The site on the target, intracellular chorismate mutase from Actinomycetes, is mostly helical and mixes charged side chains with greasy ones. A binder has to cover nonpolar surface without burying a charge that has no partner. All structures and binding outcomes here are computed, and none comes from an experiment.

Target sequence: MTPQPPHHENKESEMSVDTEAVPDIDDLRKEIDELDAAILAAVQRRTEVSRLIGKARMASGGTRLVHSREMKVIERYSALGPEGKDLAMLLLRLGRGRLGH

Starting minibinder: SYKELLKEFDRAMKEVRSIVNKNPVSQEIRDFPEALKSLYRSLLKDGTASEETIESLIEMVRDLKEDALEEIKKQ

Predicted complex (target, then binder):
Amino acid sequence: MTPQPPHHENKESEMSVDTEAVPDIDDLRKEIDELDAAILAAVQRRTEVSRLIGKARMASGGTRLVHSREMKVIERYSALGPEGKDLAMLLLRLGRGRLGH
Amino acid sequence: SYKELLKEFDRAMKEVRSIVNKNPVSQEIRDFPEALKSLYRSLLKDGTASEETIESLIEMVRDLKEDALEEIKKQ
């Protein structure tokens, strides 16, 4: 007597009539995993490069940090919105050796 | 607490400003406290300043102090 809703909670019941227009969650998760790997590798290399720059500057008689350059990095990451400044400050802390293992 | 972190930032800024004002340092070091204060005000105005963010700002002030002292030592 009642119309049967088509949805169930198990297995394939989560699929809707709009699945053709929406990417599969498993595919999206695979892409996120690939992006995370690329981000991690870039952050690791950035951290290494930052440390090498600091070492080279100290060997040349300069200070380890170039503070105006740090501000430019923070400004650049502001493109991600307000949280981008927090991200930039974390990346800078890694390059200075403040965030540990 | 959050309020204690804000007081710590103010104290650290006063200290580094005093060092910079009383000693011969590069123009970059001399100008940087103003840039840090501007960033601090921007973050507080945006409403995104968590305790971790304020801790990071304090660390940047302390790094500036260390660099200023190192520059002074080389003279």

Each trial makes one or two swaps in the parent, the best design so far. The first parent has no reliably modelled position on the target.

## Trial 1: L64M

The L64M variant is predicted to be roughly affinity-neutral. This swap in binder helix 3 trades one nonpolar side chain for another, and neither version docks convincingly. The parent stays.

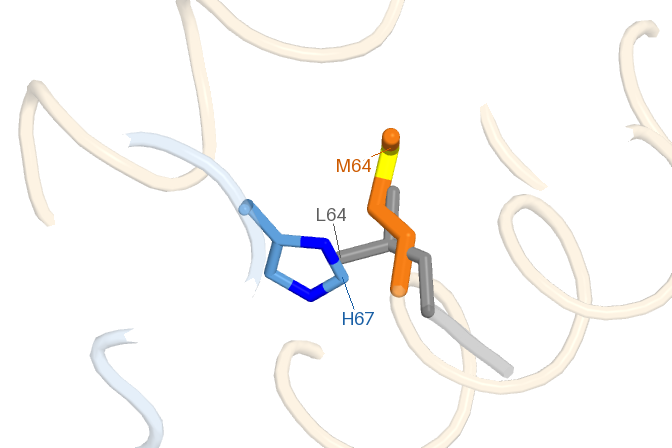
L64M near target His67, with the old side chain gray, the new one orange and target residues blue. These views use one predicted model apiece and draw its polar contacts as dashes; the description keeps to bonds found in a majority of the models.

## Trial 2: E28I+D46E

Modelling suggests that E28I+D46E loosens binding. Binder helix 2 loses one acid and has another lengthened, but without a dependable pose, contacts cannot explain the decline. Both swaps are dropped.

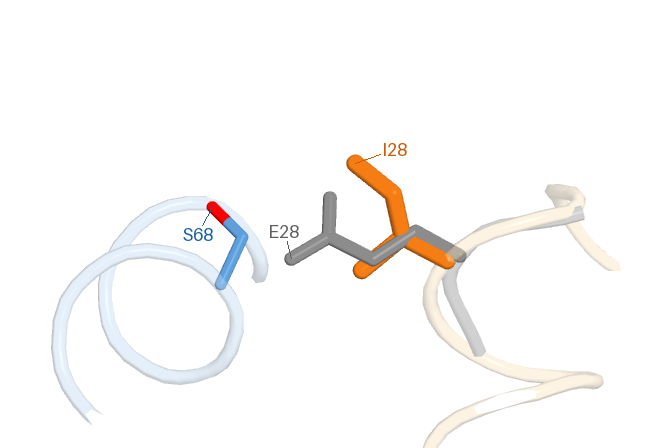
E28I near target Ser68, with the old binder laid onto the new pose.

## Trial 3: I29L+E71P

When I29L+E71P is introduced, predicted binding is essentially unchanged. The helix 2 swap is conservative, while proline could disturb helix 3. Placement remains uncertain, and neither is kept.

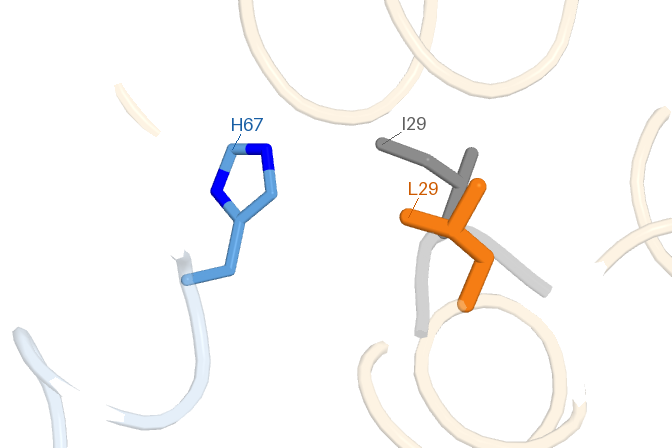
I29L near target His67.

## Trial 4: L36Y

L36Y is an affinity-enhancing change in the prediction. A credible pose appears, with the binder's Tyr36, in helix 2, lying against target His67 and Met71 and hydrogen bonding to His67. A broad ring with a polar tip, which leucine lacks, plausibly anchors the helix. This variant becomes the parent.

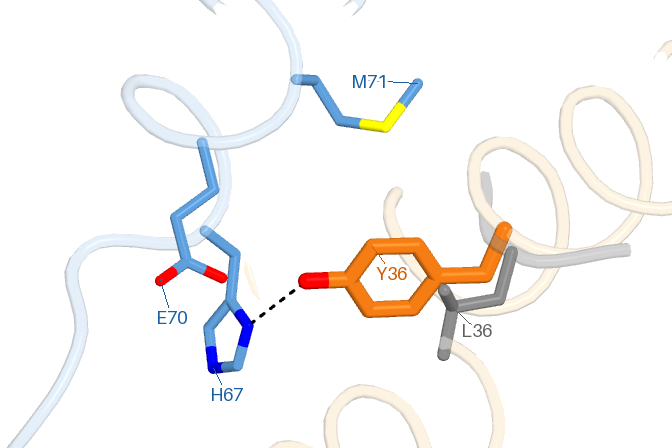
L36Y with target His67, Glu70 and Met71.

## Trial 5: L39F+E59D

The modelled complex suggests that L39F+E59D tightens binding. In binder helix 2, Leu39 touches target Met71 and Ile74, and Phe39 extends that reach to Lys85 and Met89. In helix 3, Glu59 pairs with target Arg93 and Arg96, whereas the shorter Asp59 only rests against Arg98. Binder Glu55 also loses its salt bridge to Arg93.

Wider nonpolar coverage may outweigh the lost ion pairs, though neither swap is tested alone. Both carry forward.

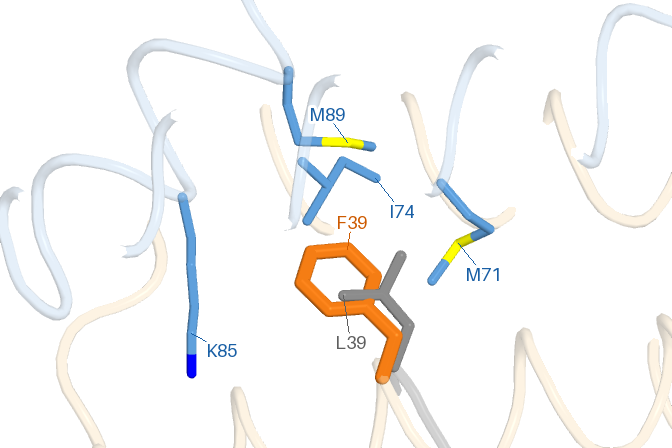
L39F with target Met71, Ile74, Lys85 and Met89.

## Trial 6: D46S

With D46S in the parent, predicted binding is greatly weakened. The binder's Asp46, in helix 2, sits against target Pro82 and forms a salt bridge with Lys85, while Ser46 holds no lasting contact. Binder Leu43 also leaves Lys85, and Met60 leaves target Glu70.

New salt bridges from binder Asp59 and Asp63 to target Arg93 and Arg96 do not compensate, suggesting that Asp46 helps seat the wider interface. The swap is rejected.

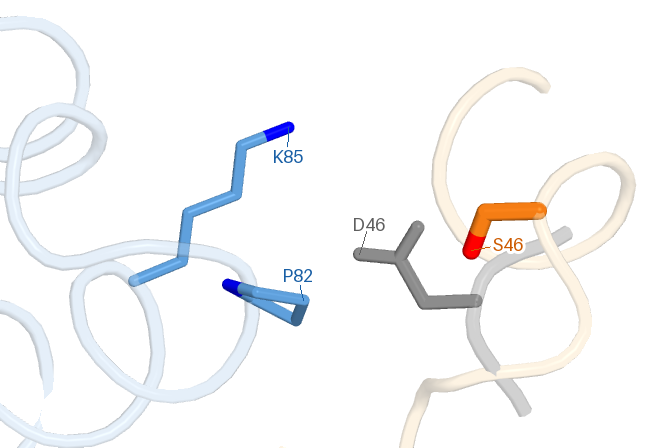
D46S with target Pro82 and Lys85.

## Trial 7: T48I

The T48I variant is about neutral for computed affinity. In the binder loop between helices 2 and 3, Thr48 grazes target Pro82 and Asp86, while Ile48 settles against Pro82 and Glu83. Extra contact at this polar edge seems to be worth little, and Thr48 stays.

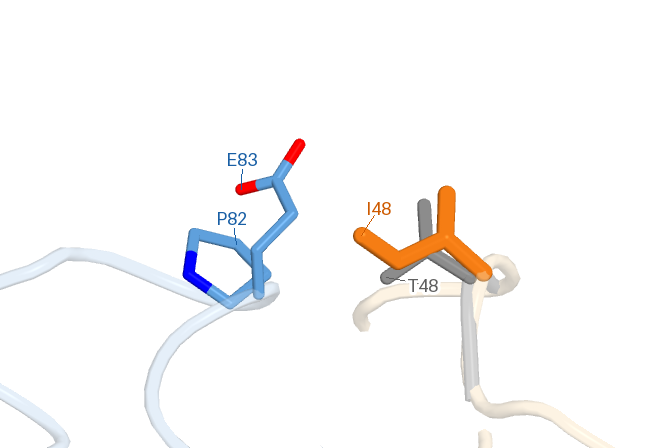
T48I with target Pro82 and Glu83.

## Trial 8: D46H+L64V

The model suggests that D46H+L64V loosens binding sharply, and the pose becomes unreliable. In the parent, binder Asp46 meets target Pro82 and Lys85, and binder Leu64 meets target His67. Histidine removes the negative charge and valine shortens the reach, so either could be responsible. Neither is kept.

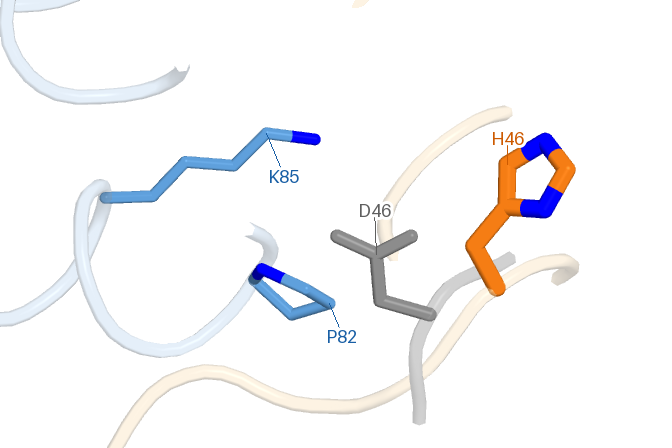
D46H with target Pro82 and Lys85, the variant laid onto the earlier design's pose.

## Trial 9: M60Q

Introducing M60Q greatly weakens predicted binding. The binder's Met60, in helix 3, lies against target Glu70 and Met89, but with Gln60 the complex has no trustworthy arrangement. The side chains are similar in length, so the likely cost is a polar amide where a nonpolar thioether fits. Met60 stays.

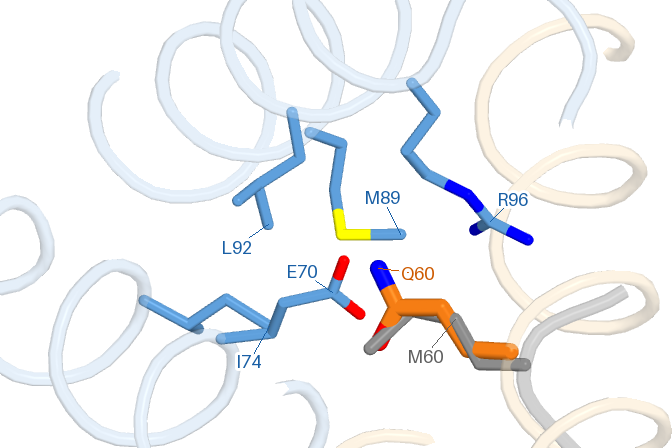
M60Q with target Glu70, Ile74, Met89, Leu92 and Arg96.

## Trial 10: S56D+D63N

S56D+D63N is predicted to enhance affinity. In binder helix 3, Ser56 only brushes target Met89, Arg93 and Arg96, whereas Asp56 forms a salt bridge with Arg93. Asn63 gives up the bridges from Asp63 to target Arg64 and Arg98 and just skims His67. Binder Phe39 also loses touch with Met71.

An acid may be better placed at 56 than at 63, but the two effects cannot be separated. Both swaps enter the parent.

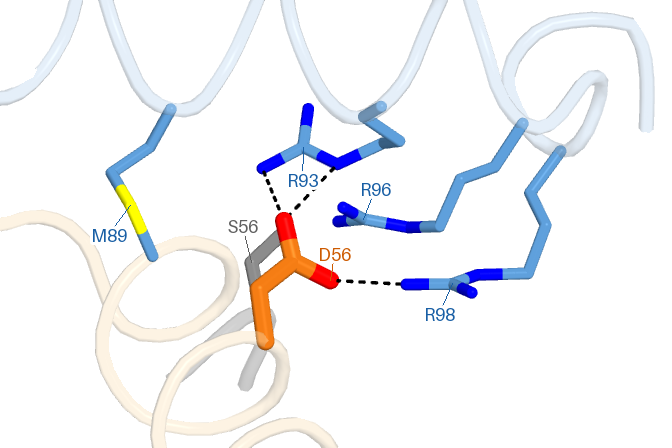
S56D with target Met89, Arg93, Arg96 and Arg98.

## Trial 11: L43F

The modelled complex points to much looser binding with L43F. In binder helix 2, Leu43 contacts target Lys85, and Phe43 adds Ile74 and Met89. However, binder Phe39 trades Lys85 and Met89 for Met71, and binder Thr53 loses Met89.

Despite new contacts from binder Thr48 to Pro82 and Asp56 to Met89, the second ring appears to crowd its neighbours out of place. Leu43 stays.

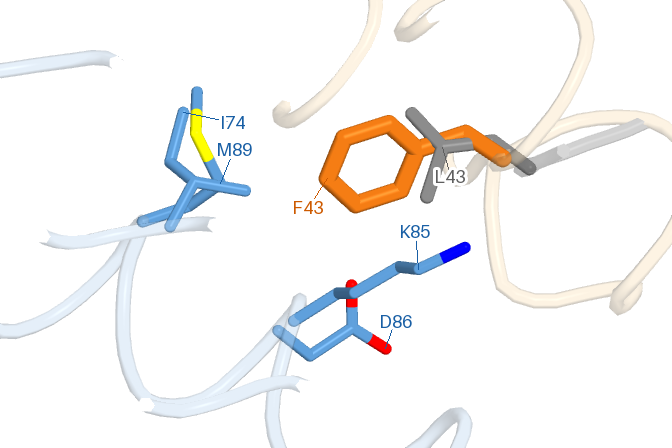
L43F with target Ile74, Lys85, Asp86 and Met89.

## Trial 12: S26E+L64N

When S26E+L64N is introduced, computed binding falls steeply and the docking becomes doubtful. The binder's loop residue Ser26 has no stable target contact to lose, while Leu64 rests on target His67. The shorter, polar Asn64 is therefore the likelier cause, though Glu26 cannot be cleared. Both are dropped.

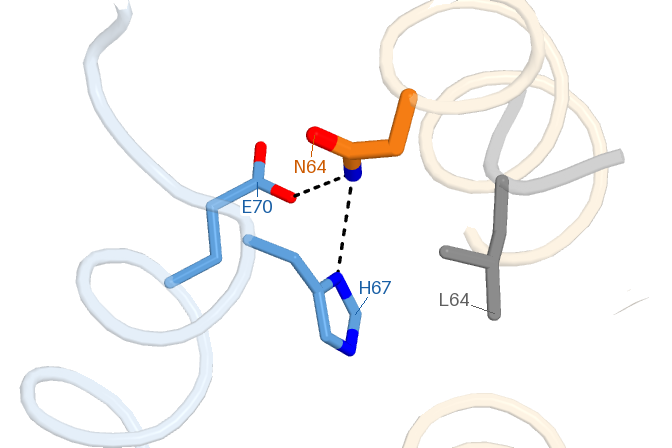
L64N with target His67 and Glu70.

## Trial 13: D46N+E71Q

The D46N+E71Q variant strongly reduces predicted affinity. Binder Asn46 keeps the contact with target Pro82 but cannot form the salt bridge to Lys85. In binder helix 3, Glu71 has no persistent partner, and Gln71 only grazes target Leu65. The lost bridge is a plausible cause, although two charges disappear together. The parent stays.

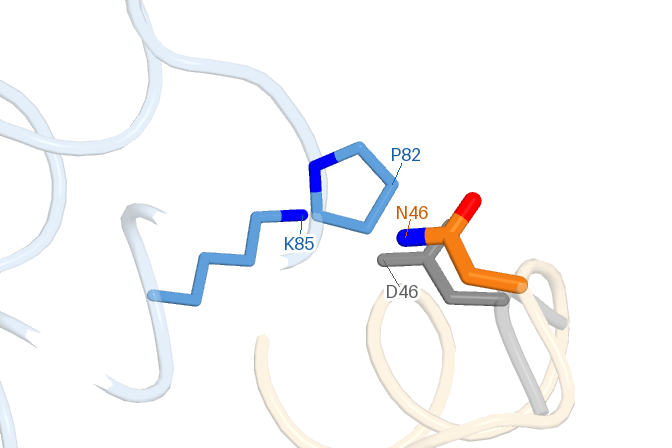
D46N with target Pro82 and Lys85.

## Trial 14: M60R

Modelling suggests that M60R loosens binding. The binder's Arg60 keeps methionine's contact with target Met89 and forms a salt bridge with Glu70, but it also brings positive charge close to target Arg96. Binder Ser50 gains a backbone hydrogen bond to target Asp86.

Repulsion and the cost of burying a polar group probably outweigh these gains. As with glutamine, methionine fares better and is retained.

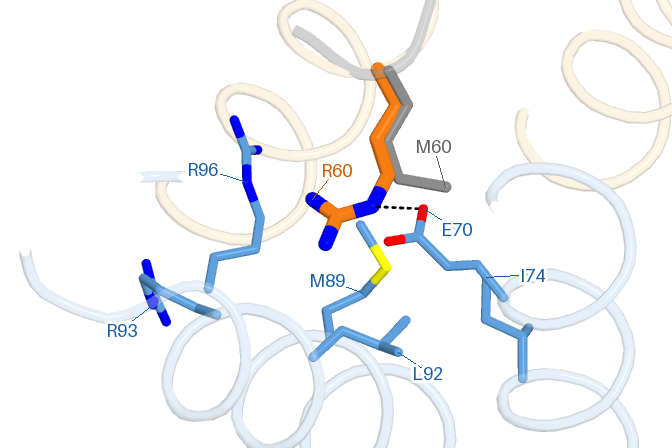
M60R with target Glu70, Ile74, Met89, Leu92, Arg93 and Arg96.

## Trial 15: P33V

With P33V in the parent, predicted binding improves. Neither residue at this spot in binder helix 2 keeps a hold on the target. Elsewhere, binder Ser50 gains a backbone hydrogen bond to target Asp86, Asp56 adds a salt bridge to Arg96, and Phe32 loses Met71.

The effect looks indirect: replacing proline restores a backbone NH and may let the helix settle differently. The swap carries forward.

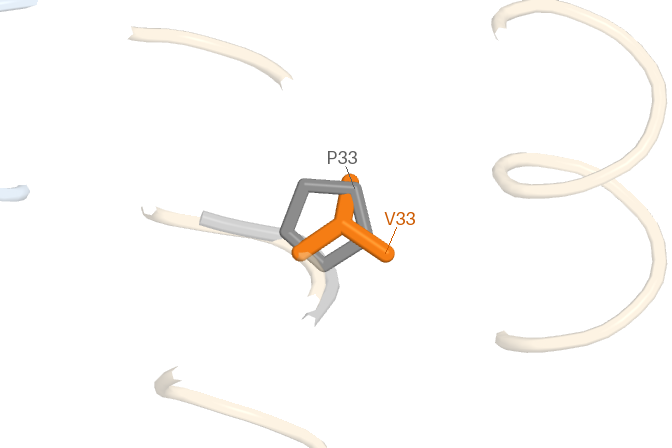
P33V, with no target residue close enough to be drawn.

## Trial 16: D46E

D46E is a strongly affinity-reducing change in the model. Like Asp46, the binder's Glu46 touches target Pro82 and forms a salt bridge with Lys85, and it also leans against that lysine. These contacts do not explain the loss. The extra methylene may add flexibility or upset the spacing, so charge alone seems insufficient. Asp46 stays.

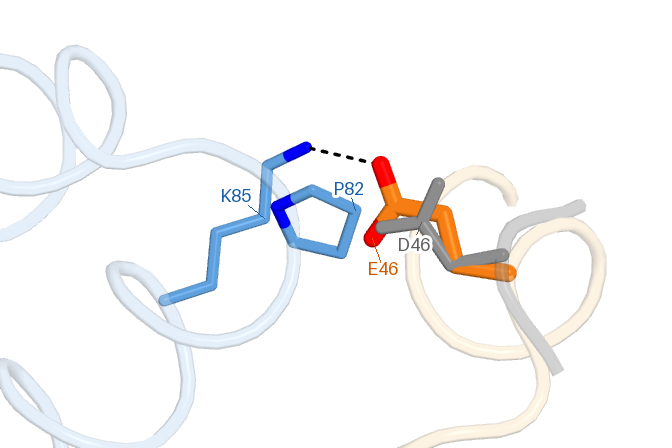
D46E with target Pro82 and Lys85.

## The final design

The best design is the parent from trial 15, carrying P33V+L36Y+L39F+S56D+E59D+D63N. Its predicted binding is far better than that of the start, and its interface is modelled with confidence.

Final sequence: SYKELLKEFDRAMKEVRSIVNKNPVSQEIRDFVEAYKSFYRSLLKDGTASEETIEDLIDMVRNLKEDALEEIKKQ

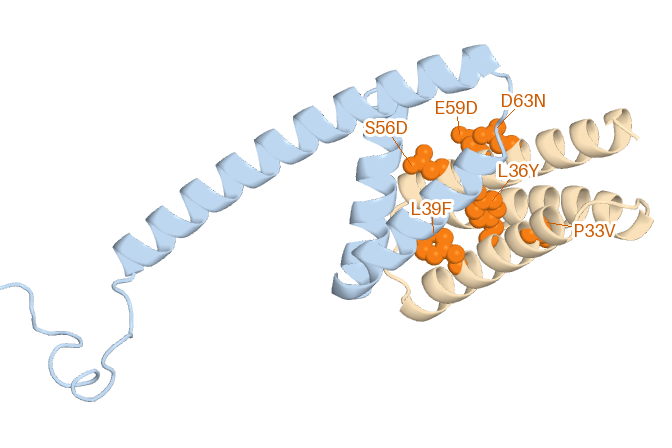
The final complex, with the target pale blue, the binder pale orange and side chains that differ from the start as orange spheres.

## What this target wants

The predictions favor a nonpolar centre supplied by binder helices 2 and 3. Tyrosine at 36 covers target His67 and Met71 and adds a hydrogen bond. Phenylalanine at 39, gained alongside E59D, spans target Ile74, Lys85 and Met89, with leucine preferred beside it at 43. Methionine at 60 meets target Glu70 and Met89, and leucine at 64 meets His67, though the evidence for keeping that leucine comes from paired swaps.

Around this centre, the models favor precisely placed acids. Aspartate at binder position 46 pairs with target Lys85, and every variant replacing it fares worse, even with glutamate. Aspartate at 56, gained alongside D63N, pairs with target Arg93 and Arg96. Binder Ser50 and Thr53 hydrogen bond to target Asp86, and valine is preferred to proline at 33, away from the contact surface.

The predictions argue against a second aromatic ring at 43, a polar or positive side chain at 60, and changing the length or charge at 46. An added salt bridge or nonpolar contact is no guarantee of better modelled binding, especially when it displaces the contacts around it.